# Fitting a nanobody to a Clostridium four-helix bundle

A cysteine sits on the helical face of this target, a four-helix bundle protein from Clostridium, amid a mix of hydrophobic and charged side chains. The binder is a 124-residue nanobody. All structures and outcomes here are computed, with binding effects predicted from modelled interfaces rather than measured.

Target sequence: MSKSILIEKSYQFSLDIVSLYYNMINNNEYTISKQILKSGTSIGANVREANFAESKADFIHKIKIAQKECSETIYWLDIIKDSNRMDYEVKKLHIDSLIIMKILCNTIKSIKLNKNSLP

Starting nanobody: QVQLVESGGGLVQAGDSLTLSCAASGRTSSIRTMGWFRQHPGKEREFVASIMLGIDITYYADSVKGRFTISRDDVKNMVYLQMNSLKPEDTAVYYCAASRFFLDERDASAYRYWGQGTQVTVSS

The two are predicted to dock like this:
């Protein structure tokens, strides 16, 4: 269940990030928009790669990369929210990124508690 | 700029409980992780516990699992360390630490902000 919902949520999040990206470039913001596009879509990419992990350690590594990308994405969303110079609605994205981070963290904790949780 | 102030340390007997508090002030909205480290005499600071703010994911050192609980109060900007079943080896200076990043790392170098420490002494 958590694997399926993580894949679905991170994919939908990537689509929402792409929408923000196009809104930003249409308003001549080309710097932060590229950073958040890269980090925000990388979450789902690494979650998908974890499905093909060859070991428990490989799986954990891919999920940790997704955590790092999610943390960076939250940082950029905070910058957009706090800057007062950018008028983009990012509240939903911020909430969704925290939900994804919680799932990522819980996935790692669950694997470490149950040594045989991976097939 | 973030300031951290610990309180609640003291002298207790083995088997007792104690609650440490960490008050955060300043630009706290950027803080994502808060934790506790402790330092035994002549040794490096060691990780005790941490909490990711906003999502409440917690981490504990193996030596304290089941005995210590980290928690937070968002309204008061406080983080607590409930220490139960204290042992003489828990004697140390306890430091509150904070980072602007979500950390699952136990390395002190990953934490930017530090309190001044509070002494906990557990007598046998």

Numbering runs sequentially along each chain and follows no antibody scheme. Every substitution is in the binder, and each trial is made from the running best and compared with it.

In the starting model, the binder's CDR2 lies along the target's Leu98, Met101, Lys102, Cys105 and Lys109. Binder Arg32 in CDR1 forms a salt bridge with target Asp78. In CDR3, binder Phe102 meets target Ile74, Leu98 and Met101, while binder Asp104 pairs with target Lys64.

## Trial 1

Q: What does I31L+I57V+E105D, one substitution in each CDR, do?

A: The modelled interface improves. Binder residue 57, a methylene shorter as valine, keeps its contact with target Cys105 and adds target Lys102. Binder positions 31 and 105 make no lasting contact before or after. Valine may sit more snugly against the helix, but its contribution is not isolated. All three substitutions enter the running best.

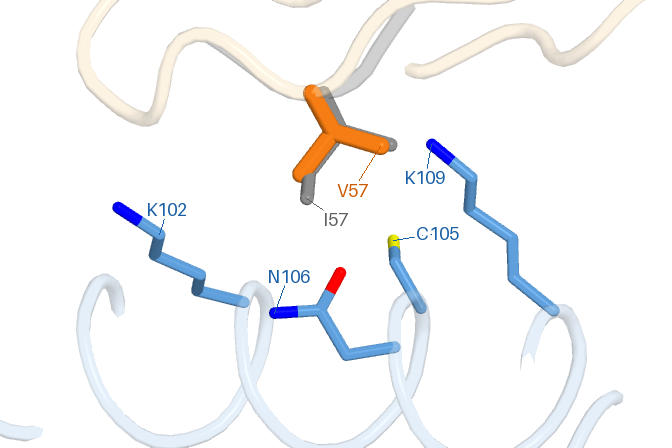
I57V near target Lys102, Cys105, Asn106 and Lys109, with the old side chain gray, the new one orange and target residues blue. Each close-up shows one of several predicted models, with close polar atoms joined by dashes; the text follows the consensus of the predictions, so the two can differ.

## Trial 2

Q: How does R32K+Y59F, in CDR1 and CDR2, fare?

A: Predicted binding is weaker. Binder Lys32 preserves the salt bridge to target Asp78, though lysine offers fewer hydrogen-bond donors than arginine. Binder Tyr59 rested against target Lys109, which phenylalanine, lacking the hydroxyl, only grazes. Either change could be responsible, and neither is kept.

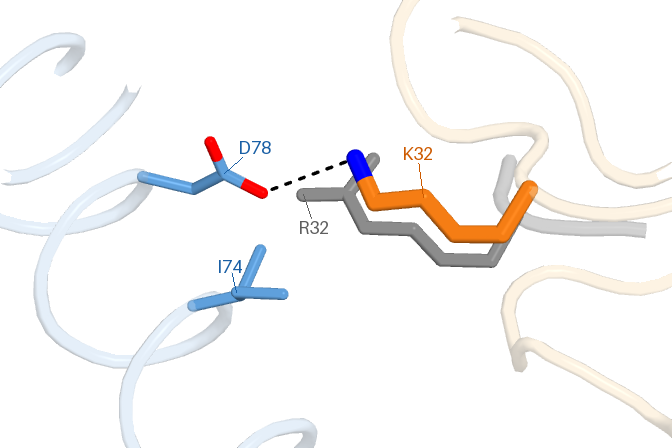
R32K beside target Ile74 and Asp78.

## Trial 3

Q: What happens with R32Y+Y59L at the same positions?

A: The design ranks worse. Binder Tyr32 trades the salt bridge for a hydrogen bond to target Asp78 and adds contact with target Ile74. Binder Leu59 loses hold of target Lys109. Both replacements of Tyr59 loosen that contact, suggesting that tyrosine suits the lysine's long side chain, although neither comes alone. The running best stands.

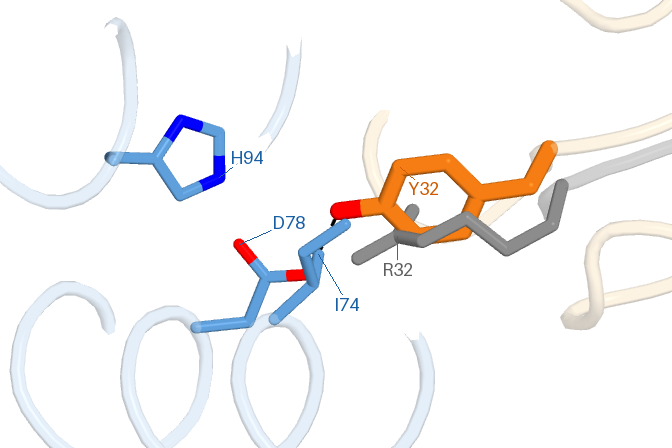
R32Y with target Ile74, Asp78 and His94.

## Trial 4

Q: What is the effect of F102L in CDR3?

A: It is expected to hurt. In the running best, binder Phe102 lies against target Met101, and leucine does the same, so the contacts do not explain the loss. The smaller side chain may cover less hydrophobic surface in this particular setting. Phenylalanine stays.

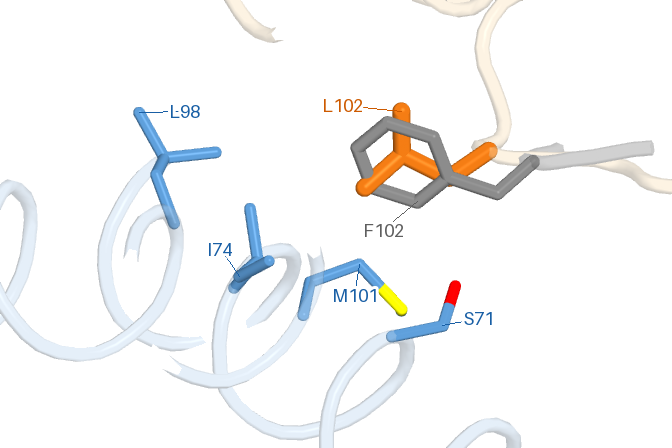
F102L among target Ser71, Ile74, Leu98 and Met101.

## Trial 5

Q: How does I55L+D104N+R106K, across CDR2 and CDR3, compare?

A: It ranks far worse, and the model cannot place the binder reliably. Binder Ile55 had touched target Leu98, Met101 and Lys102, and leucine branches differently. Binder Asn104 lacks the charge that paired with target Lys64, while binder Arg106 had no stable partner. The cause cannot be singled out, and all three are dropped.

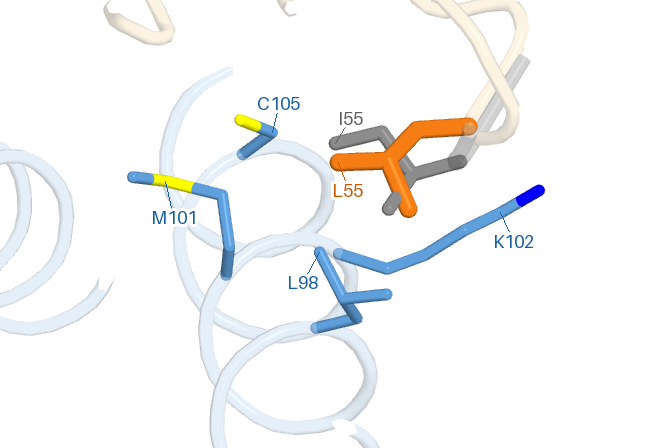
I55L by target Leu98, Met101, Lys102 and Cys105.

## Trial 6

Q: What does S30R do in CDR1?

A: The binder is more likely to bind, by the model. Its Ser30 had no regular contact, whereas Arg30 lies against target Asp78 and forms salt bridges with both Asp78 and Asp82. A long, positive side chain plausibly suits these acids, one helical turn apart. This single substitution joins the running best.

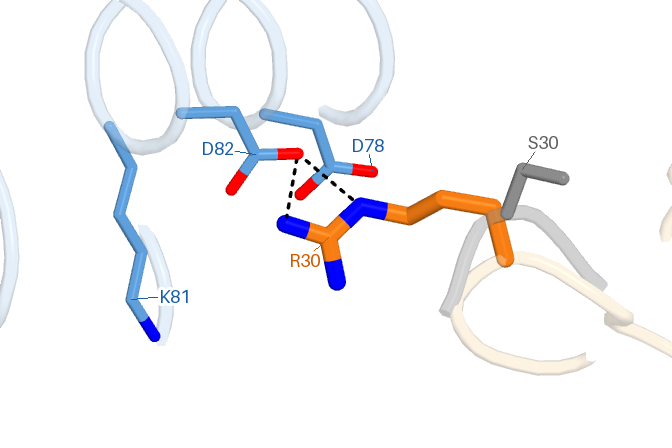
S30R with target Asp78, Lys81 and Asp82.

## Trial 7

Q: What follows from I55P+T58I+F102Y in CDR2 and CDR3?

A: The modelled interface deteriorates sharply. Binder Pro55 still touches target Leu98, Met101 and Lys102, and binder Ile58 retains the backbone hydrogen bond to target Lys109. Binder Tyr102 keeps target Ile74 but loses Met101, and the unchanged binder Arg30 lets go of target Asp78. The added hydroxyl or proline's rigid backbone may shift the fit. The set is discarded.

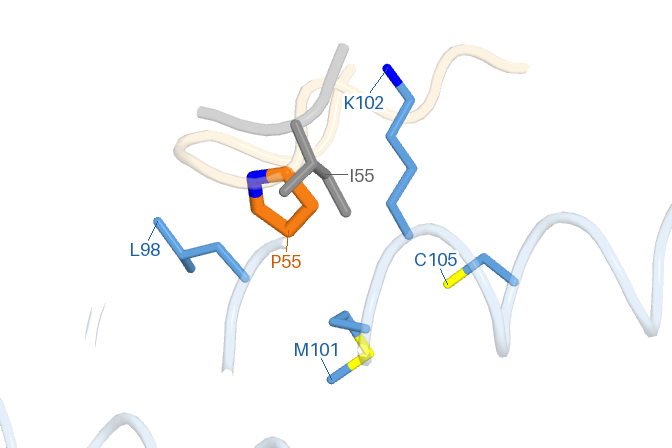
I55P against target Leu98, Met101, Lys102 and Cys105.

## Trial 8

Q: How does the CDR1 pair R30K+R32I fare?

A: Predicted binding is much weaker, with no dependable bound arrangement. Both binder arginines had formed salt bridges to target Asp78, with Arg30 also reaching Asp82. Lysine keeps the charge with less reach, while isoleucine offers an acid no polar partner. Together they probably underserve this acidic patch, and the running best is unchanged.

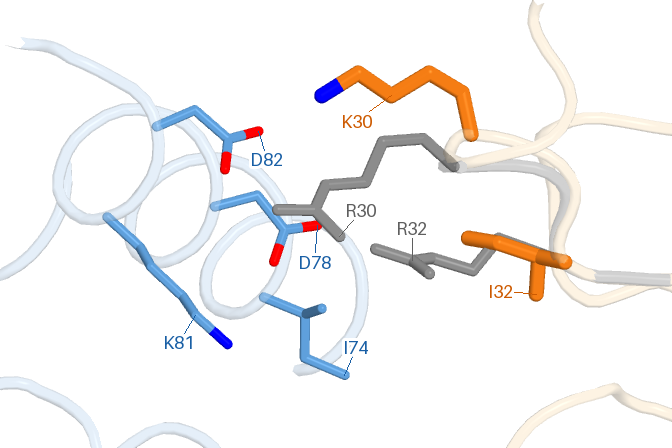
R30K+R32I laid onto the earlier design's pose, near target Ile74, Asp78, Lys81 and Asp82.

## Trial 9

Q: What comes of G54I+V57I+A110S in CDR2 and CDR3?

A: It is expected to hurt greatly, and the binder's placement becomes uncertain. Binder Val57 had touched target Lys102 and Cys105, but isoleucine there was compatible with the starting interface. Binder Gly54 and Ala110 had no persistent contacts. Losing glycine's backbone freedom beside binder Ile55 is a plausible, unisolated cause. Nothing is carried forward.

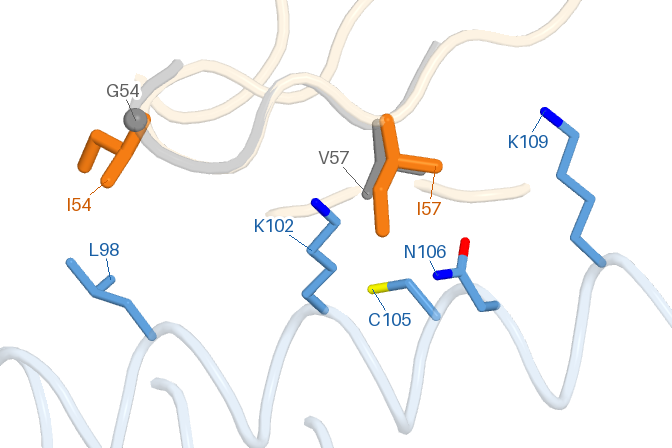
V57I and G54I with target Leu98, Lys102, Cys105, Asn106 and Lys109.

## Trial 10

Q: How does T58V+F102K+D104T, in CDR2 and CDR3, rank?

A: Far worse, and no trustworthy complex emerges. Binder Lys102 brings charge to where phenylalanine met the hydrophobic target Ile74 and Met101, a likely mismatch. Binder Thr58 had bonded to target Lys109 through its backbone, which valine shares, and binder Asp104 has no firm contact in this running best. All three are set aside.

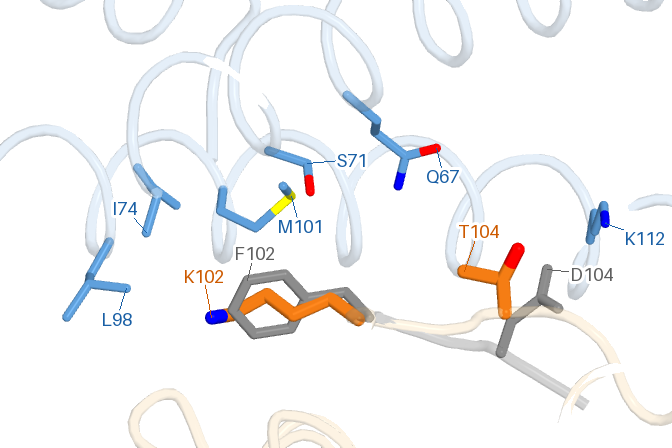
F102K+D104T laid onto the earlier design's pose, near target Gln67, Ser71, Ile74, Leu98, Met101 and Lys112.

## Trial 11

Q: What does V57D do in CDR2?

A: The design is far less likely to bind, by the model, which finds no convincing placement. Binder Val57 had nestled against target Lys102 and Cys105. Although lysines are nearby, this spot apparently favors a nonpolar group, and burying a carboxylate beside the cysteine would cost it its surrounding water. Valine remains.

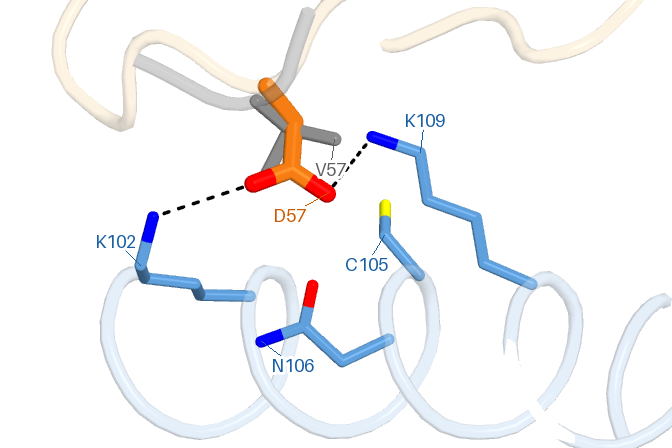
V57D near target Lys102, Cys105, Asn106 and Lys109.

## Trial 12

Q: What is the result of M52Y+I55W in CDR2?

A: The modelled interface deteriorates severely, leaving no reliable pose. Binder Met52 had touched target Cys105, and binder Ile55 had fitted among target Leu98, Met101 and Lys102. Two large rings may crowd this closely fitted stretch, though their separate effects are unknown. Both are dropped.

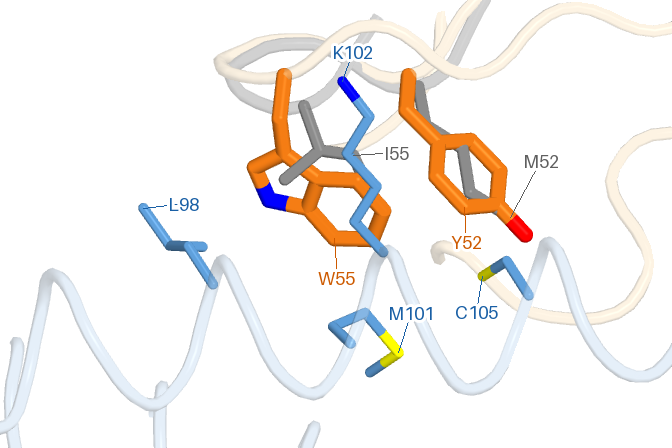
M52Y+I55W laid onto the earlier design's pose, by target Leu98, Met101, Lys102 and Cys105.

## Trial 13

Q: How does I55D in CDR2 fare?

A: Predicted binding is far weaker, and the model settles on no clear complex. Aspartate removes the binder's hydrophobic surface facing target Leu98 and Met101. Any attraction to target Lys102 seems insufficient to compensate. The running best keeps Ile55.

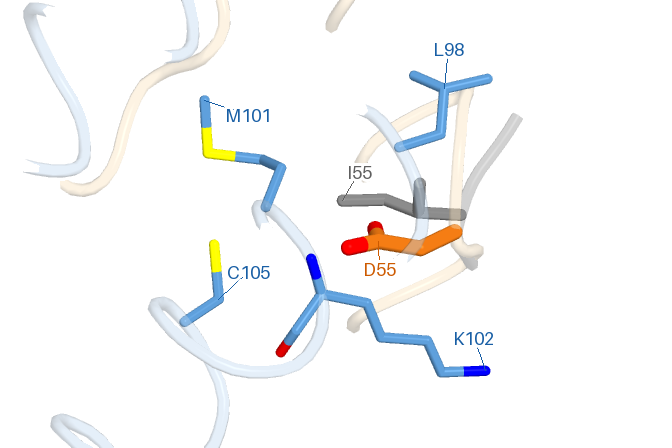
I55D laid onto the earlier design's pose, among target Leu98, Met101, Lys102 and Cys105.

## Trial 14

Q: What happens with R32Y+F101I in CDR1 and CDR3?

A: The modelled interface improves. Binder Tyr32 gives up the salt bridge to target Asp78, but leans on target Ile74 and hydrogen-bonds to both Asp78 and His94. Binder position 101 has no sustained contact either way. Compared with trial 3, the binder keeps Tyr59, has Arg30 to supply charge and gains the His94 bond, any of which might explain the difference. Both substitutions are adopted.

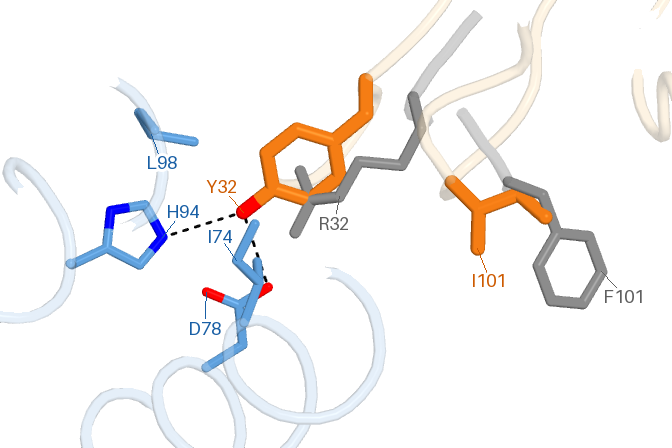
R32Y+F101I with target Ile74, Asp78, His94 and Leu98.

## Trial 15

Q: What does F102L+D105E do in CDR3?

A: It ranks much worse, and the bound position is unresolved. Binder Phe102 had spanned target Ile74, Leu98 and Met101, which leucine may cover less fully. Binder Asp105 had no consistent contact, and glutamate restores the starting residue. The contacts do not explain so large a drop. Neither change is kept.

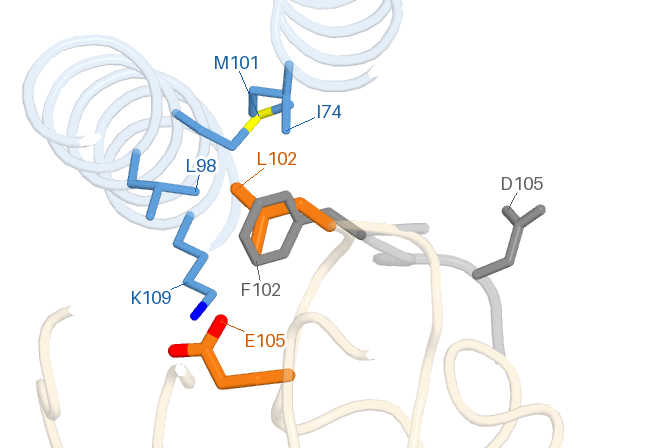
F102L+D105E with target Ile74, Leu98, Met101 and Lys109.

## Trial 16

Q: What does F102L+D104E do in CDR3?

A: The pair is expected to help. Binder Leu102 loses target Ile74 and Leu98, keeps Met101 and gains a backbone hydrogen bond to target Ser71. Binder Glu104 only brushes target Lys64, where aspartate had formed a salt bridge. Meanwhile, binder Leu103 settles against target Gln67 and Lys68, and binder Tyr32 against target Asp78. The loop seems to reseat, which may explain why leucine fares differently than in trials 4 and 15. Both enter the running best.

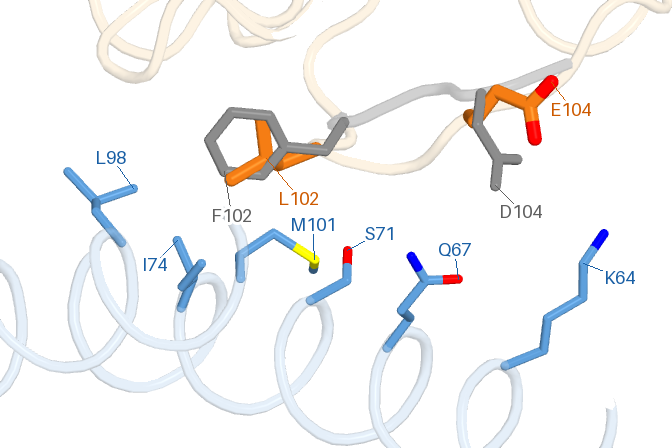
F102L+D104E with target Lys64, Gln67, Ser71, Ile74, Leu98 and Met101.

## Trial 17

Q: What is the effect of Y32R in CDR1?

A: Predicted binding is much weaker. Binder Arg32 regains its salt bridge to target Asp78 but forfeits tyrosine's contact with target Ile74 and hydrogen bond to His94. Binder Val57 also loses target Lys102. This single substitution shows that the model prefers tyrosine in this background, probably because it serves both nonpolar and polar partners. Tyr32 stays.

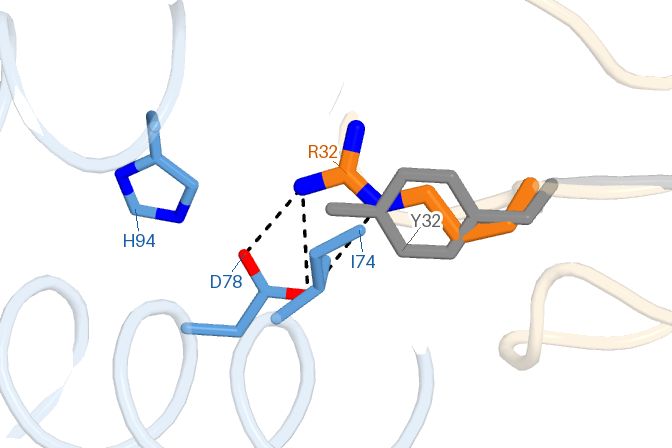
Y32R beside target Ile74, Asp78 and His94.

## Trial 18

Q: How does I55L+L102Q, in CDR2 and CDR3, compare?

A: The variant is much less likely to bind, by the model, and lacks a credible pose. Binder Ile55 had contacted target Leu98, Met101 and Lys102, with a backbone hydrogen bond to the last. Binder Leu102 had bonded through its backbone to target Ser71 and touched Met101. Altered branching at 55 or a polar amide at 102 could spoil the fit. Both are rejected.

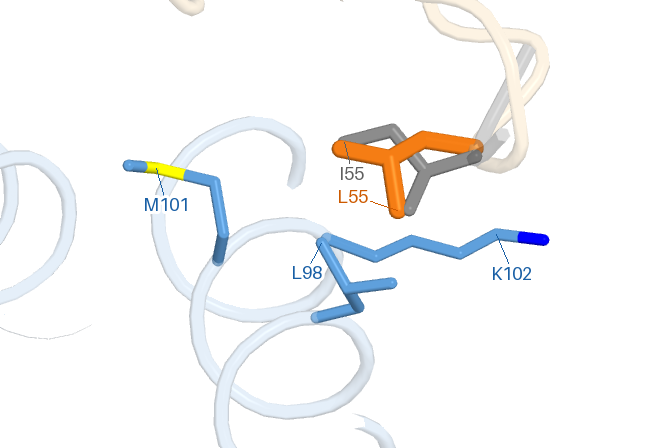
I55L by target Leu98, Met101 and Lys102.

## The final design

The overall best comes from trial 16 and carries S30R+I31L+R32Y+I57V+F101I+F102L+D104E+E105D. It ranks far better than the start, and its interface is predicted with confidence.

Final nanobody: QVQLVESGGGLVQAGDSLTLSCAASGRTSRLYTMGWFRQHPGKEREFVASIMLGIDVTYYADSVKGRFTISRDDVKNMVYLQMNSLKPEDTAVYYCAASRILLEDRDASAYRYWGQGTQVTVSS

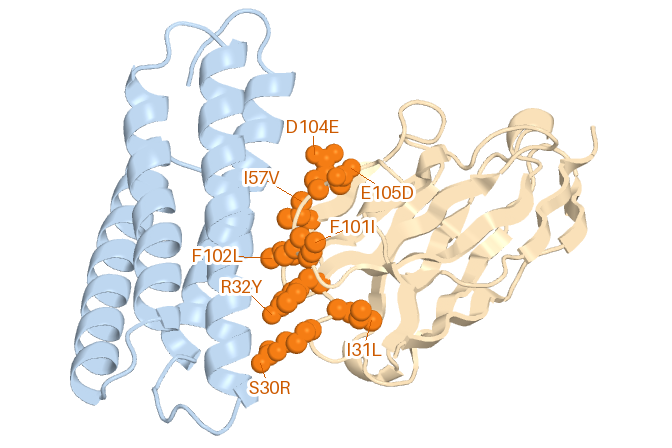
The whole final complex, with the target pale blue, the binder pale orange and side chains that differ from the start as orange spheres.

## What this target wants

In CDR1, the predictions favor arginine at binder position 30, facing target Asp78 and Asp82. Alongside it, they favor tyrosine at 32, with its ring against target Ile74 and hydrogen bonds to Asp78 and His94.

In CDR2, they favor moderately sized hydrophobic side chains: binder Ile55 against target Leu98, Met101 and Lys102, and binder Met52 and Val57 around target Cys105. Binder Tyr59 and the backbone of Thr58 engage target Lys109.

In CDR3, they favor a hydrophobic residue at binder position 102, facing target Met101. Leucine is preferred only when accompanied by Glu104, with binder Leu103 resting on target Gln67 and Lys68.

The clearest things to avoid are aspartate at binder positions 55 or 57 and a return to arginine at 32 in the final design. Large rings at 52 and 55, replacements of Gly54 or Tyr59, and polar groups at 102 also rank poorly, though only in combinations that leave their individual effects uncertain.